# An antibody Fv against the XerC core-binding domain

The starting design is an antibody Fv that sits against a mostly helical face of the core-binding domain of the tyrosine recombinase XerC from Chlamydia pneumoniae. All structures and binding outcomes here come from computed models of the complex, not from measurement.

Target: MIASIYSFLDYLKMVKSASPHTLRNYCLDLNGLKIFLEERGNLAPSSPLQLATEKRKVSELPFSLFTKEHVRMYIAKLIENGKAKRTIKRCLSSIKSFAHYCV

Starting design: VH: EVQLVQSGAEVKKPGSSVKVSCKASGGNFSRLAISWVRQAPGQGLEWMGGILPIVDDTNYAQKFQGRVTITADESTSTAYMELSSLRSEDTAVYYCARDEMRASYGSGYLDSWGQGTLVTVSS VL: NFMLTQPHSVSESPGKTVTISCTRSSGSIGGYFVYWYQQRPGSAPTTVIYRNSKRPSGVPDRFSGSIDSSSNSASLTISGLKTEDEADYYCQSHENNFTNAVFGGGTKLTVL

Numbering is sequential along each chain. Binder residues are marked heavy or light, and unmarked residues are the target's.

Heavy Arg31, Ile54 and Val55 cover a patch formed by target Ile79, Lys85, Ile88, Lys89 and Leu92. Heavy Asp57, Glu74 and Asp99 form salt bridges with target Lys96, Lys85 and Arg72, respectively. Heavy Met101 and Ala103 lie along the target helix from Arg72 to Glu80, while light Phe98 and Thr99 meet target Lys68 and Arg72.

Each mutant is made from, and compared with, the best design so far, called the reference.

## The starting contacts along the helices

Q: Is heavy I54E + M101E + S104D harmful or helpful to the complex?

A: Very harmful, by prediction. Heavy Ile54 normally rests against Ile79 and Lys85, and heavy Met101 against Arg72 and Ala76. Acids may suit these partly nonpolar contacts poorly, but the mutant has no reliable pose to inspect.

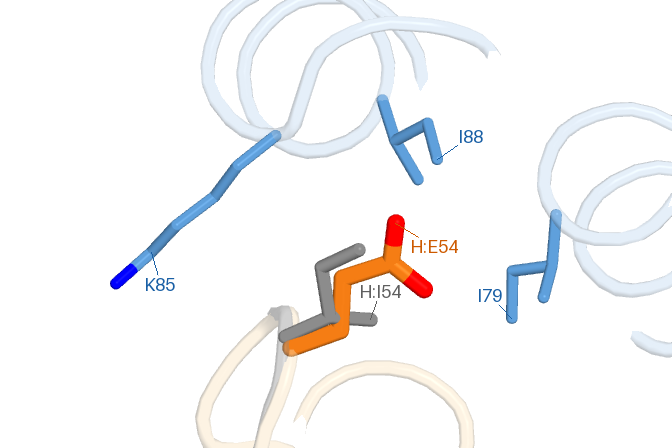
Heavy I54E laid onto the earlier pose near Ile79, Lys85 and Ile88, with the old side chain gray, the new one orange and target residues blue. In every panel, a dashed line is a polar contact in that particular model; only those that persist from model to model count as bonds in the text.

Q: If heavy A33Y + I54E + light T99Y were made, would binding suffer?

A: Yes, predicted binding suffers greatly, and the pose is uncertain. Glutamate again replaces the isoleucine beside Ile79, while two tyrosines replace small residues near Arg72. Either lost hydrophobic contact or crowding could be responsible.

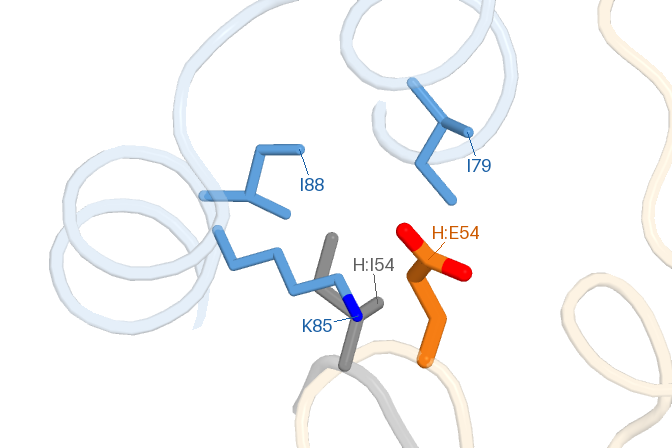
Heavy I54E beside Ile79, Lys85 and Ile88.

Q: Does heavy A103R + light N97Y + F98P give the target a stronger partner?

A: No, a weaker one is predicted, without a dependable pose. Proline removes the light-chain ring that lies against Lys68 and may reshape CDR-L3. The arginine adds bulk and charge where heavy Ala103 meets Lys77.

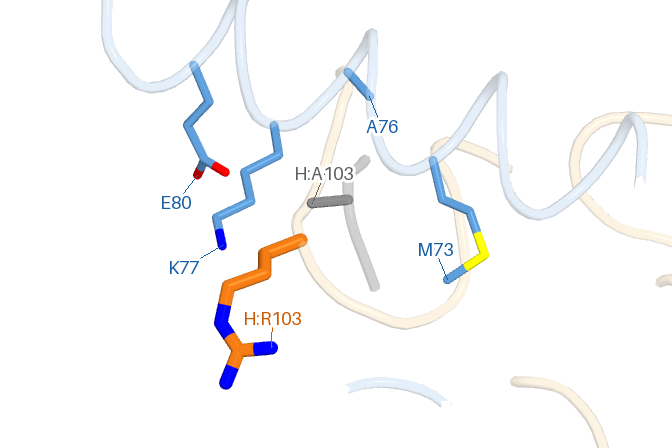
Heavy A103R with Met73, Ala76, Lys77 and Glu80.

Q: Does heavy R31K + I54V + S104G hurt binding?

A: Yes, it hurts modelled binding and leaves the placement unclear. In the reference, heavy Arg31 hydrogen-bonds to the Lys83 backbone and joins heavy Ile54 against Ile79. Shorter replacements may reach less well, and glycine may loosen CDR-H3.

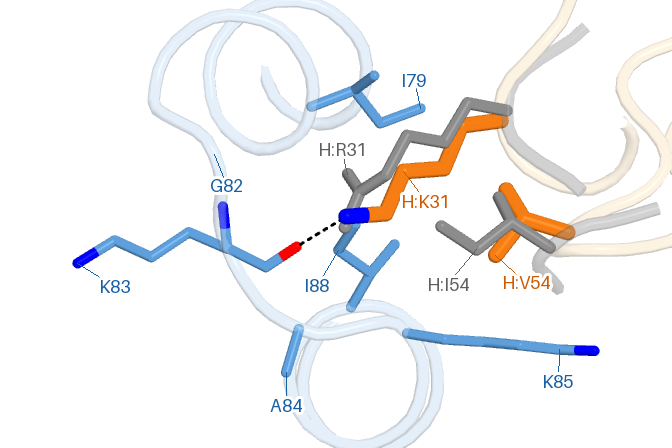
Heavy R31K + I54V near Ile79, Lys83 and Lys85.

Q: Should we worry that heavy V55I + R102M + A103T might wreck binding?

A: Yes, binding is predicted to worsen sharply. Heavy Val55 fits against Ile88, Lys89 and Leu92, and heavy Ala103 against Lys77. Larger branched residues might crowd these sites, though no trustworthy pose confirms it.

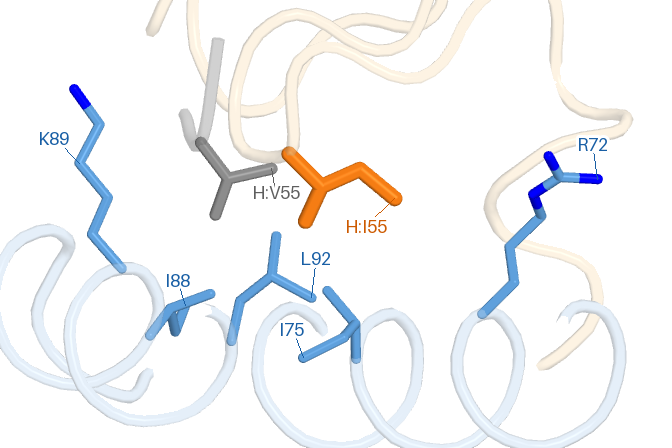
Heavy V55I with Ile88, Lys89 and Leu92.

Q: Does heavy R31L + I54W + S107D reduce binding?

A: Yes, computed binding falls steeply, and no convincing pose emerges. Leucine cannot supply heavy Arg31's side-chain hydrogen bond, and tryptophan may be too large for the site beside Ile79.

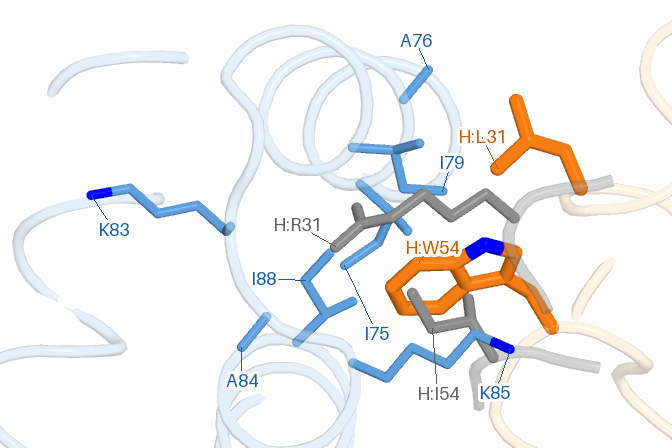
Heavy I54W + R31L near Ile79, Lys83 and Lys85.

Q: Is heavy R31D + M101E + A103Y harmful or helpful?

A: Very harmful in the model. The edits reverse a charge near Ile79, put an acid by Ala76 and add a ring by Lys77. With the pose unresolved, the cause stays open.

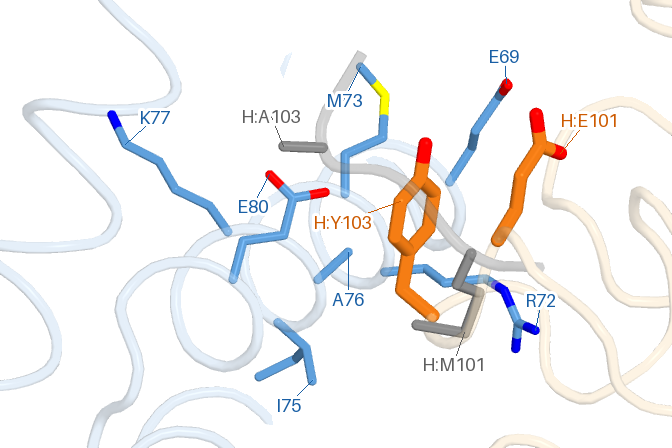
Heavy A103Y + M101E laid onto the earlier pose near Arg72, Ala76 and Lys77.

## CDR-L3 and the heavy-chain loops

Q: If heavy D99E + light Y32N + N97F were made, would binding suffer?

A: No, predicted binding improves greatly, and this mutant becomes the reference. Heavy Glu99, longer than aspartate, bridges to Lys68 as well as Arg72. Light Phe97 replaces a glancing contact with a seat against hydrophobic Phe66, Ala99, Cys102 and Val103, while light Asn32 makes no lasting contact. Elsewhere, heavy Asn59 and Tyr105 gain hydrogen bonds and a few other contacts lapse. The added salt bridge and ring packing may both contribute.

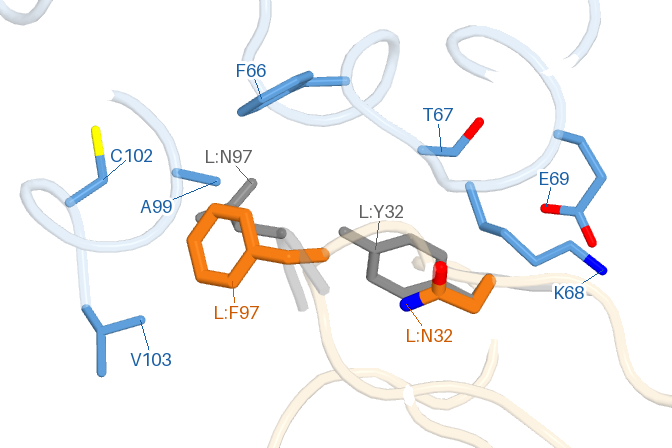
Light N97F + Y32N near Phe66, Glu69, Ala99 and Cys102, with the old binder laid onto the new pose.

Q: Does heavy E100K + S104R + light N96K make a stronger partner?

A: No, a much weaker one is predicted. None of the replaced residues grips the target, yet the pose shifts. Despite some new contacts, it loses salt bridges to Glu80 and Lys68 and a hydrogen bond to Lys96. So much added positive charge may disagree with this lysine-rich face.

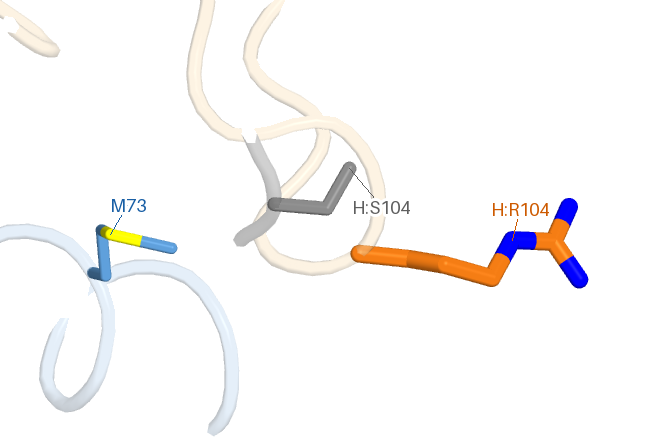
Heavy S104R near Met73.

Q: Does heavy A103P + light F97N + A101L hurt binding?

A: Yes, it is expected to hurt. Heavy Pro103 keeps the contacts with Ala76 and Lys77, but light Asn97 only grazes the hydrophobic patch, and heavy Arg31 loses its salt bridge to Glu80. Either loss might contribute.

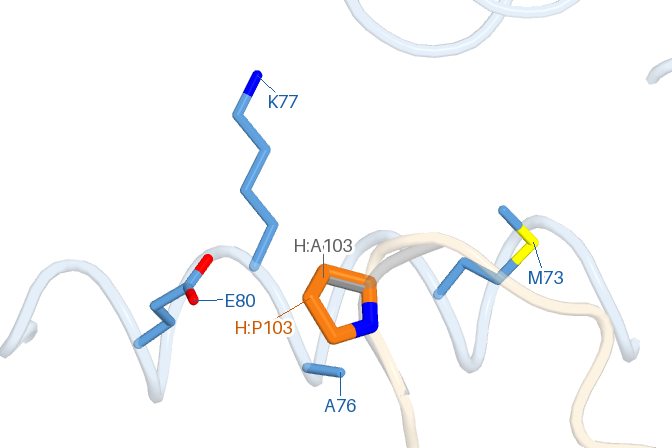
Heavy A103P with Ala76, Lys77 and Glu80.

Q: Is heavy V55W + T58V + light F97M cause for worry?

A: Yes, predicted binding is far worse. Heavy Trp55 trades Lys89 for Ile79, heavy Val58 loses the backbone hydrogen bond to Lys96, and light Met97 moves toward Lys68, which loses its bridge to heavy Glu99. The bulky tryptophan may displace CDR-H2.

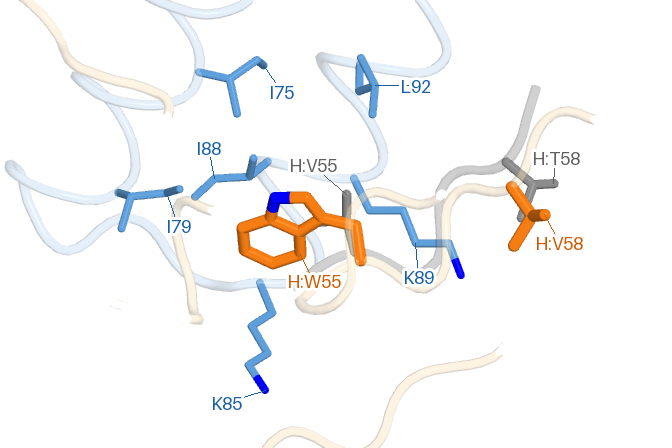
Heavy V55W + T58V near Ile79, Ile88 and Lys89.

Q: Does heavy A103S + G108Q + light K54N + F97N reduce binding?

A: No, it increases modelled binding, and all four edits enter the reference. Heavy Ser103 stays against Ala76 and Lys77 and adds a hydrogen bond to Glu80, a plausible source of the gain. Light Asn97 holds only Ala99 and Val103, so the ring is evidently not essential. The other two positions make no stable contact.

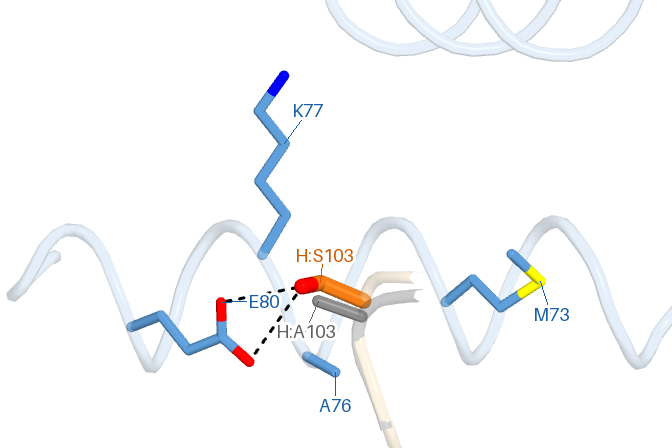
Heavy A103S with Ala76, Lys77 and Glu80.

## Around target Lys68, Glu69 and His70

Q: Is heavy D56I + S103F + Y105F + light Y35H harmful or helpful?

A: It is predicted to be very harmful, with no settled pose. In the reference, heavy Ser103, heavy Tyr105 and light Tyr35 hydrogen-bond to Glu80, His70 and Glu69, respectively. Removing all three hydroxyls probably sacrifices those bonds.

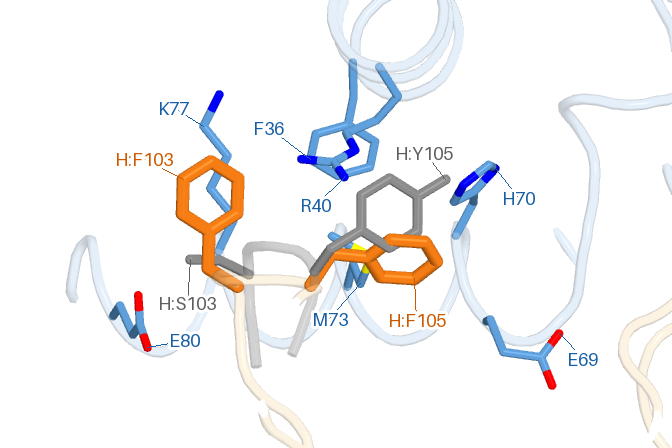
Heavy S103F + Y105F near His70, Met73 and Glu80.

Q: If light N96K + N97F + F98L were made, would binding suffer?

A: No, computed binding improves, making this the reference. Light Phe97 now nestles against Phe63, Phe66 and Cys102. Light Leu98 gives up the old ring's broad contacts, including Phe66, and light Lys96 has no steady partner. The patch may be better served by a ring at light 97 than at light 98, though these edits are not tested separately.

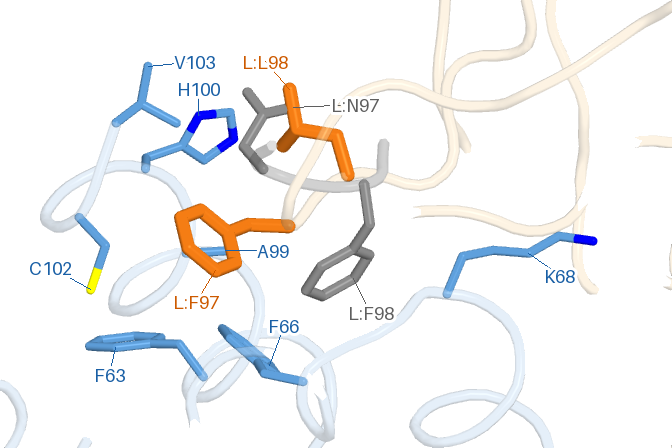
Light F98L + N97F with Phe63, Phe66, Lys68 and Cys102.

Q: Does heavy E99R + S104G + light F97N give the target a stronger partner?

A: No, a roughly equivalent one is predicted, and the reference stays. The Fv adopts a different pose, with heavy Arg99 against Val103 in place of the bridges to Lys68 and Arg72, and light Asn97 just brushing His100. These contacts do not explain the tie.

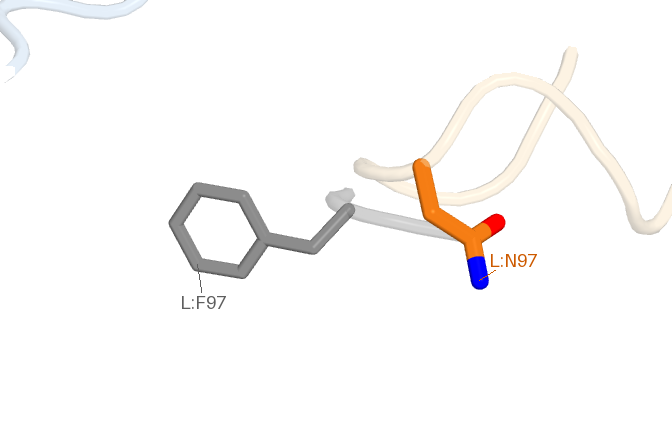
Light F97N with the old binder laid onto the new pose and no target residue close enough to draw.

Q: Does heavy N59D + S103R + Y105W hurt binding?

A: No, predicted binding is essentially unchanged, and the edits are not kept. Heavy Asp59 and Arg103 turn hydrogen bonds into salt bridges with target Lys96 and Glu80. However, the arginine sits near positive Lys77, and heavy Trp105 touches His70 without tyrosine's hydrogen bond. Gains and costs may cancel.

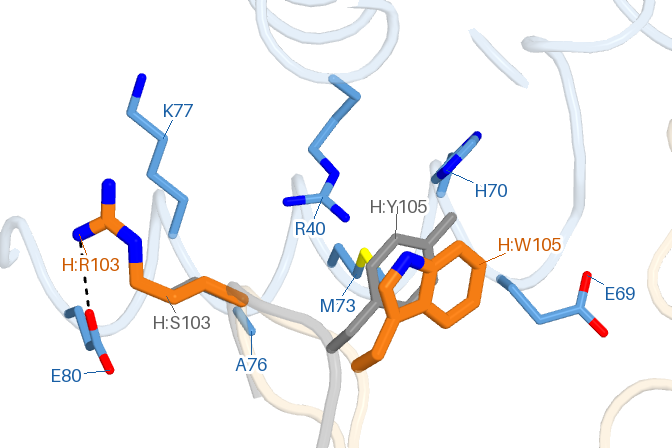
Heavy S103R + Y105W near His70, Lys77 and Glu80.

Q: Should we worry about heavy Y105L + light G31D + Y35D?

A: Yes, binding is predicted to worsen. Heavy Leu105 loses His70 and only skims Arg40 and Met73, while light Asp35 loses the hydrogen bond to Glu69. The tyrosines seem to offer useful reach, and the new acids may be repelled by Glu69.

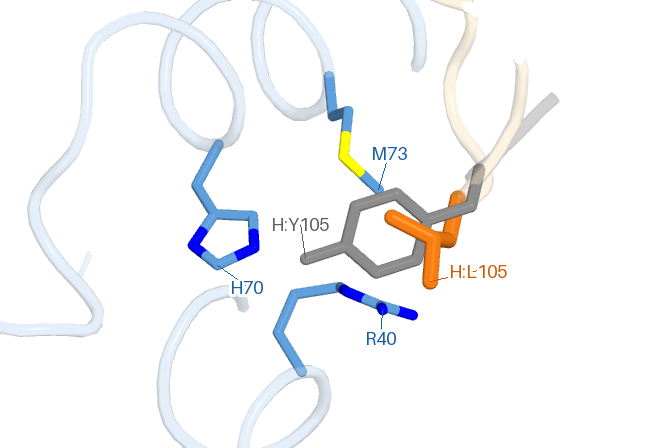
Heavy Y105L with Arg40, His70 and Met73.

Q: Does heavy D57L + E99K + light F33L reduce binding?

A: Yes, modelled binding drops greatly, and the pose changes. Heavy Leu57 leaves Leu92 and Lys96, heavy Lys99 moves from Lys68 and Arg72 to Val103, and light Leu33 meets Tyr11 instead of Glu69. Removing two acidic anchors together is a likely cause.

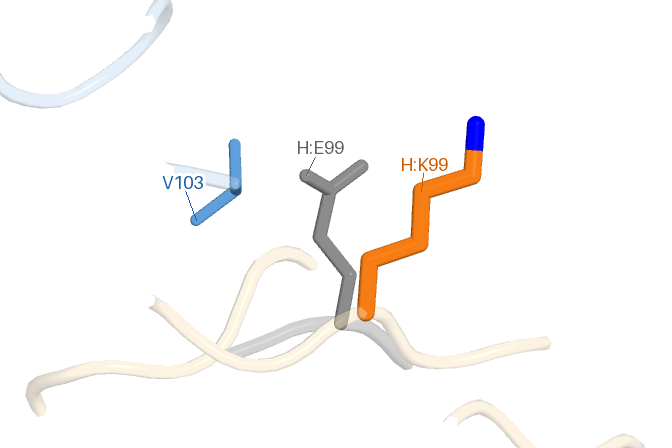
Heavy E99K near Val103, with the old binder laid onto the new pose.

## The whole interface

The best design is the reference established by light N96K + N97F + F98L. Relative to the start, it carries heavy D99E + A103S + G108Q and light Y32N + K54N + N96K + N97F + F98L. Its interface is confidently modelled, and its predicted binding is far better than the start's.

Final design: VH: EVQLVQSGAEVKKPGSSVKVSCKASGGNFSRLAISWVRQAPGQGLEWMGGILPIVDDTNYAQKFQGRVTITADESTSTAYMELSSLRSEDTAVYYCAREEMRSSYGSQYLDSWGQGTLVTVSS VL: NFMLTQPHSVSESPGKTVTISCTRSSGSIGGNFVYWYQQRPGSAPTTVIYRNSNRPSGVPDRFSGSIDSSSNSASLTISGLKTEDEADYYCQSHEKFLTNAVFGGGTKLTVL

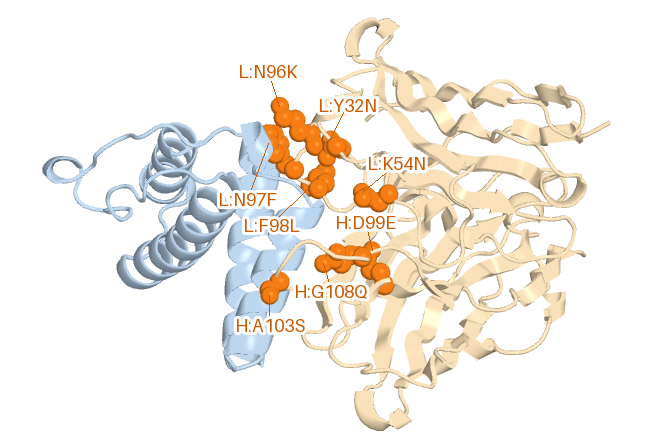
The final complex, with the target pale blue, the binder pale orange and side chains that differ from the start as orange spheres.

The predictions favor acids facing the target's basic residues: heavy Asp57 at Lys96, heavy Glu74 at Lys85, and heavy Glu99 at Lys68 and Arg72. They also favor modest hydrophobic side chains at heavy 54 and 55 against Ile79 and Ile88, and phenylalanine at light 97 by Phe66, although asparagine there is tolerated in some combinations.

Polar contacts complete the interface. Heavy Arg31 and Ser103 engage target Glu80, while tyrosines at heavy 105 and light 35 reach His70 and Glu69.

The models suggest avoiding charge or large rings at heavy 54, bulk at heavy 55, an acid at heavy 101, several added positive charges, and the joint removal of acidic anchors or bonding hydroxyls. Every mutant combines edits, so each of these single-position preferences remains an inference.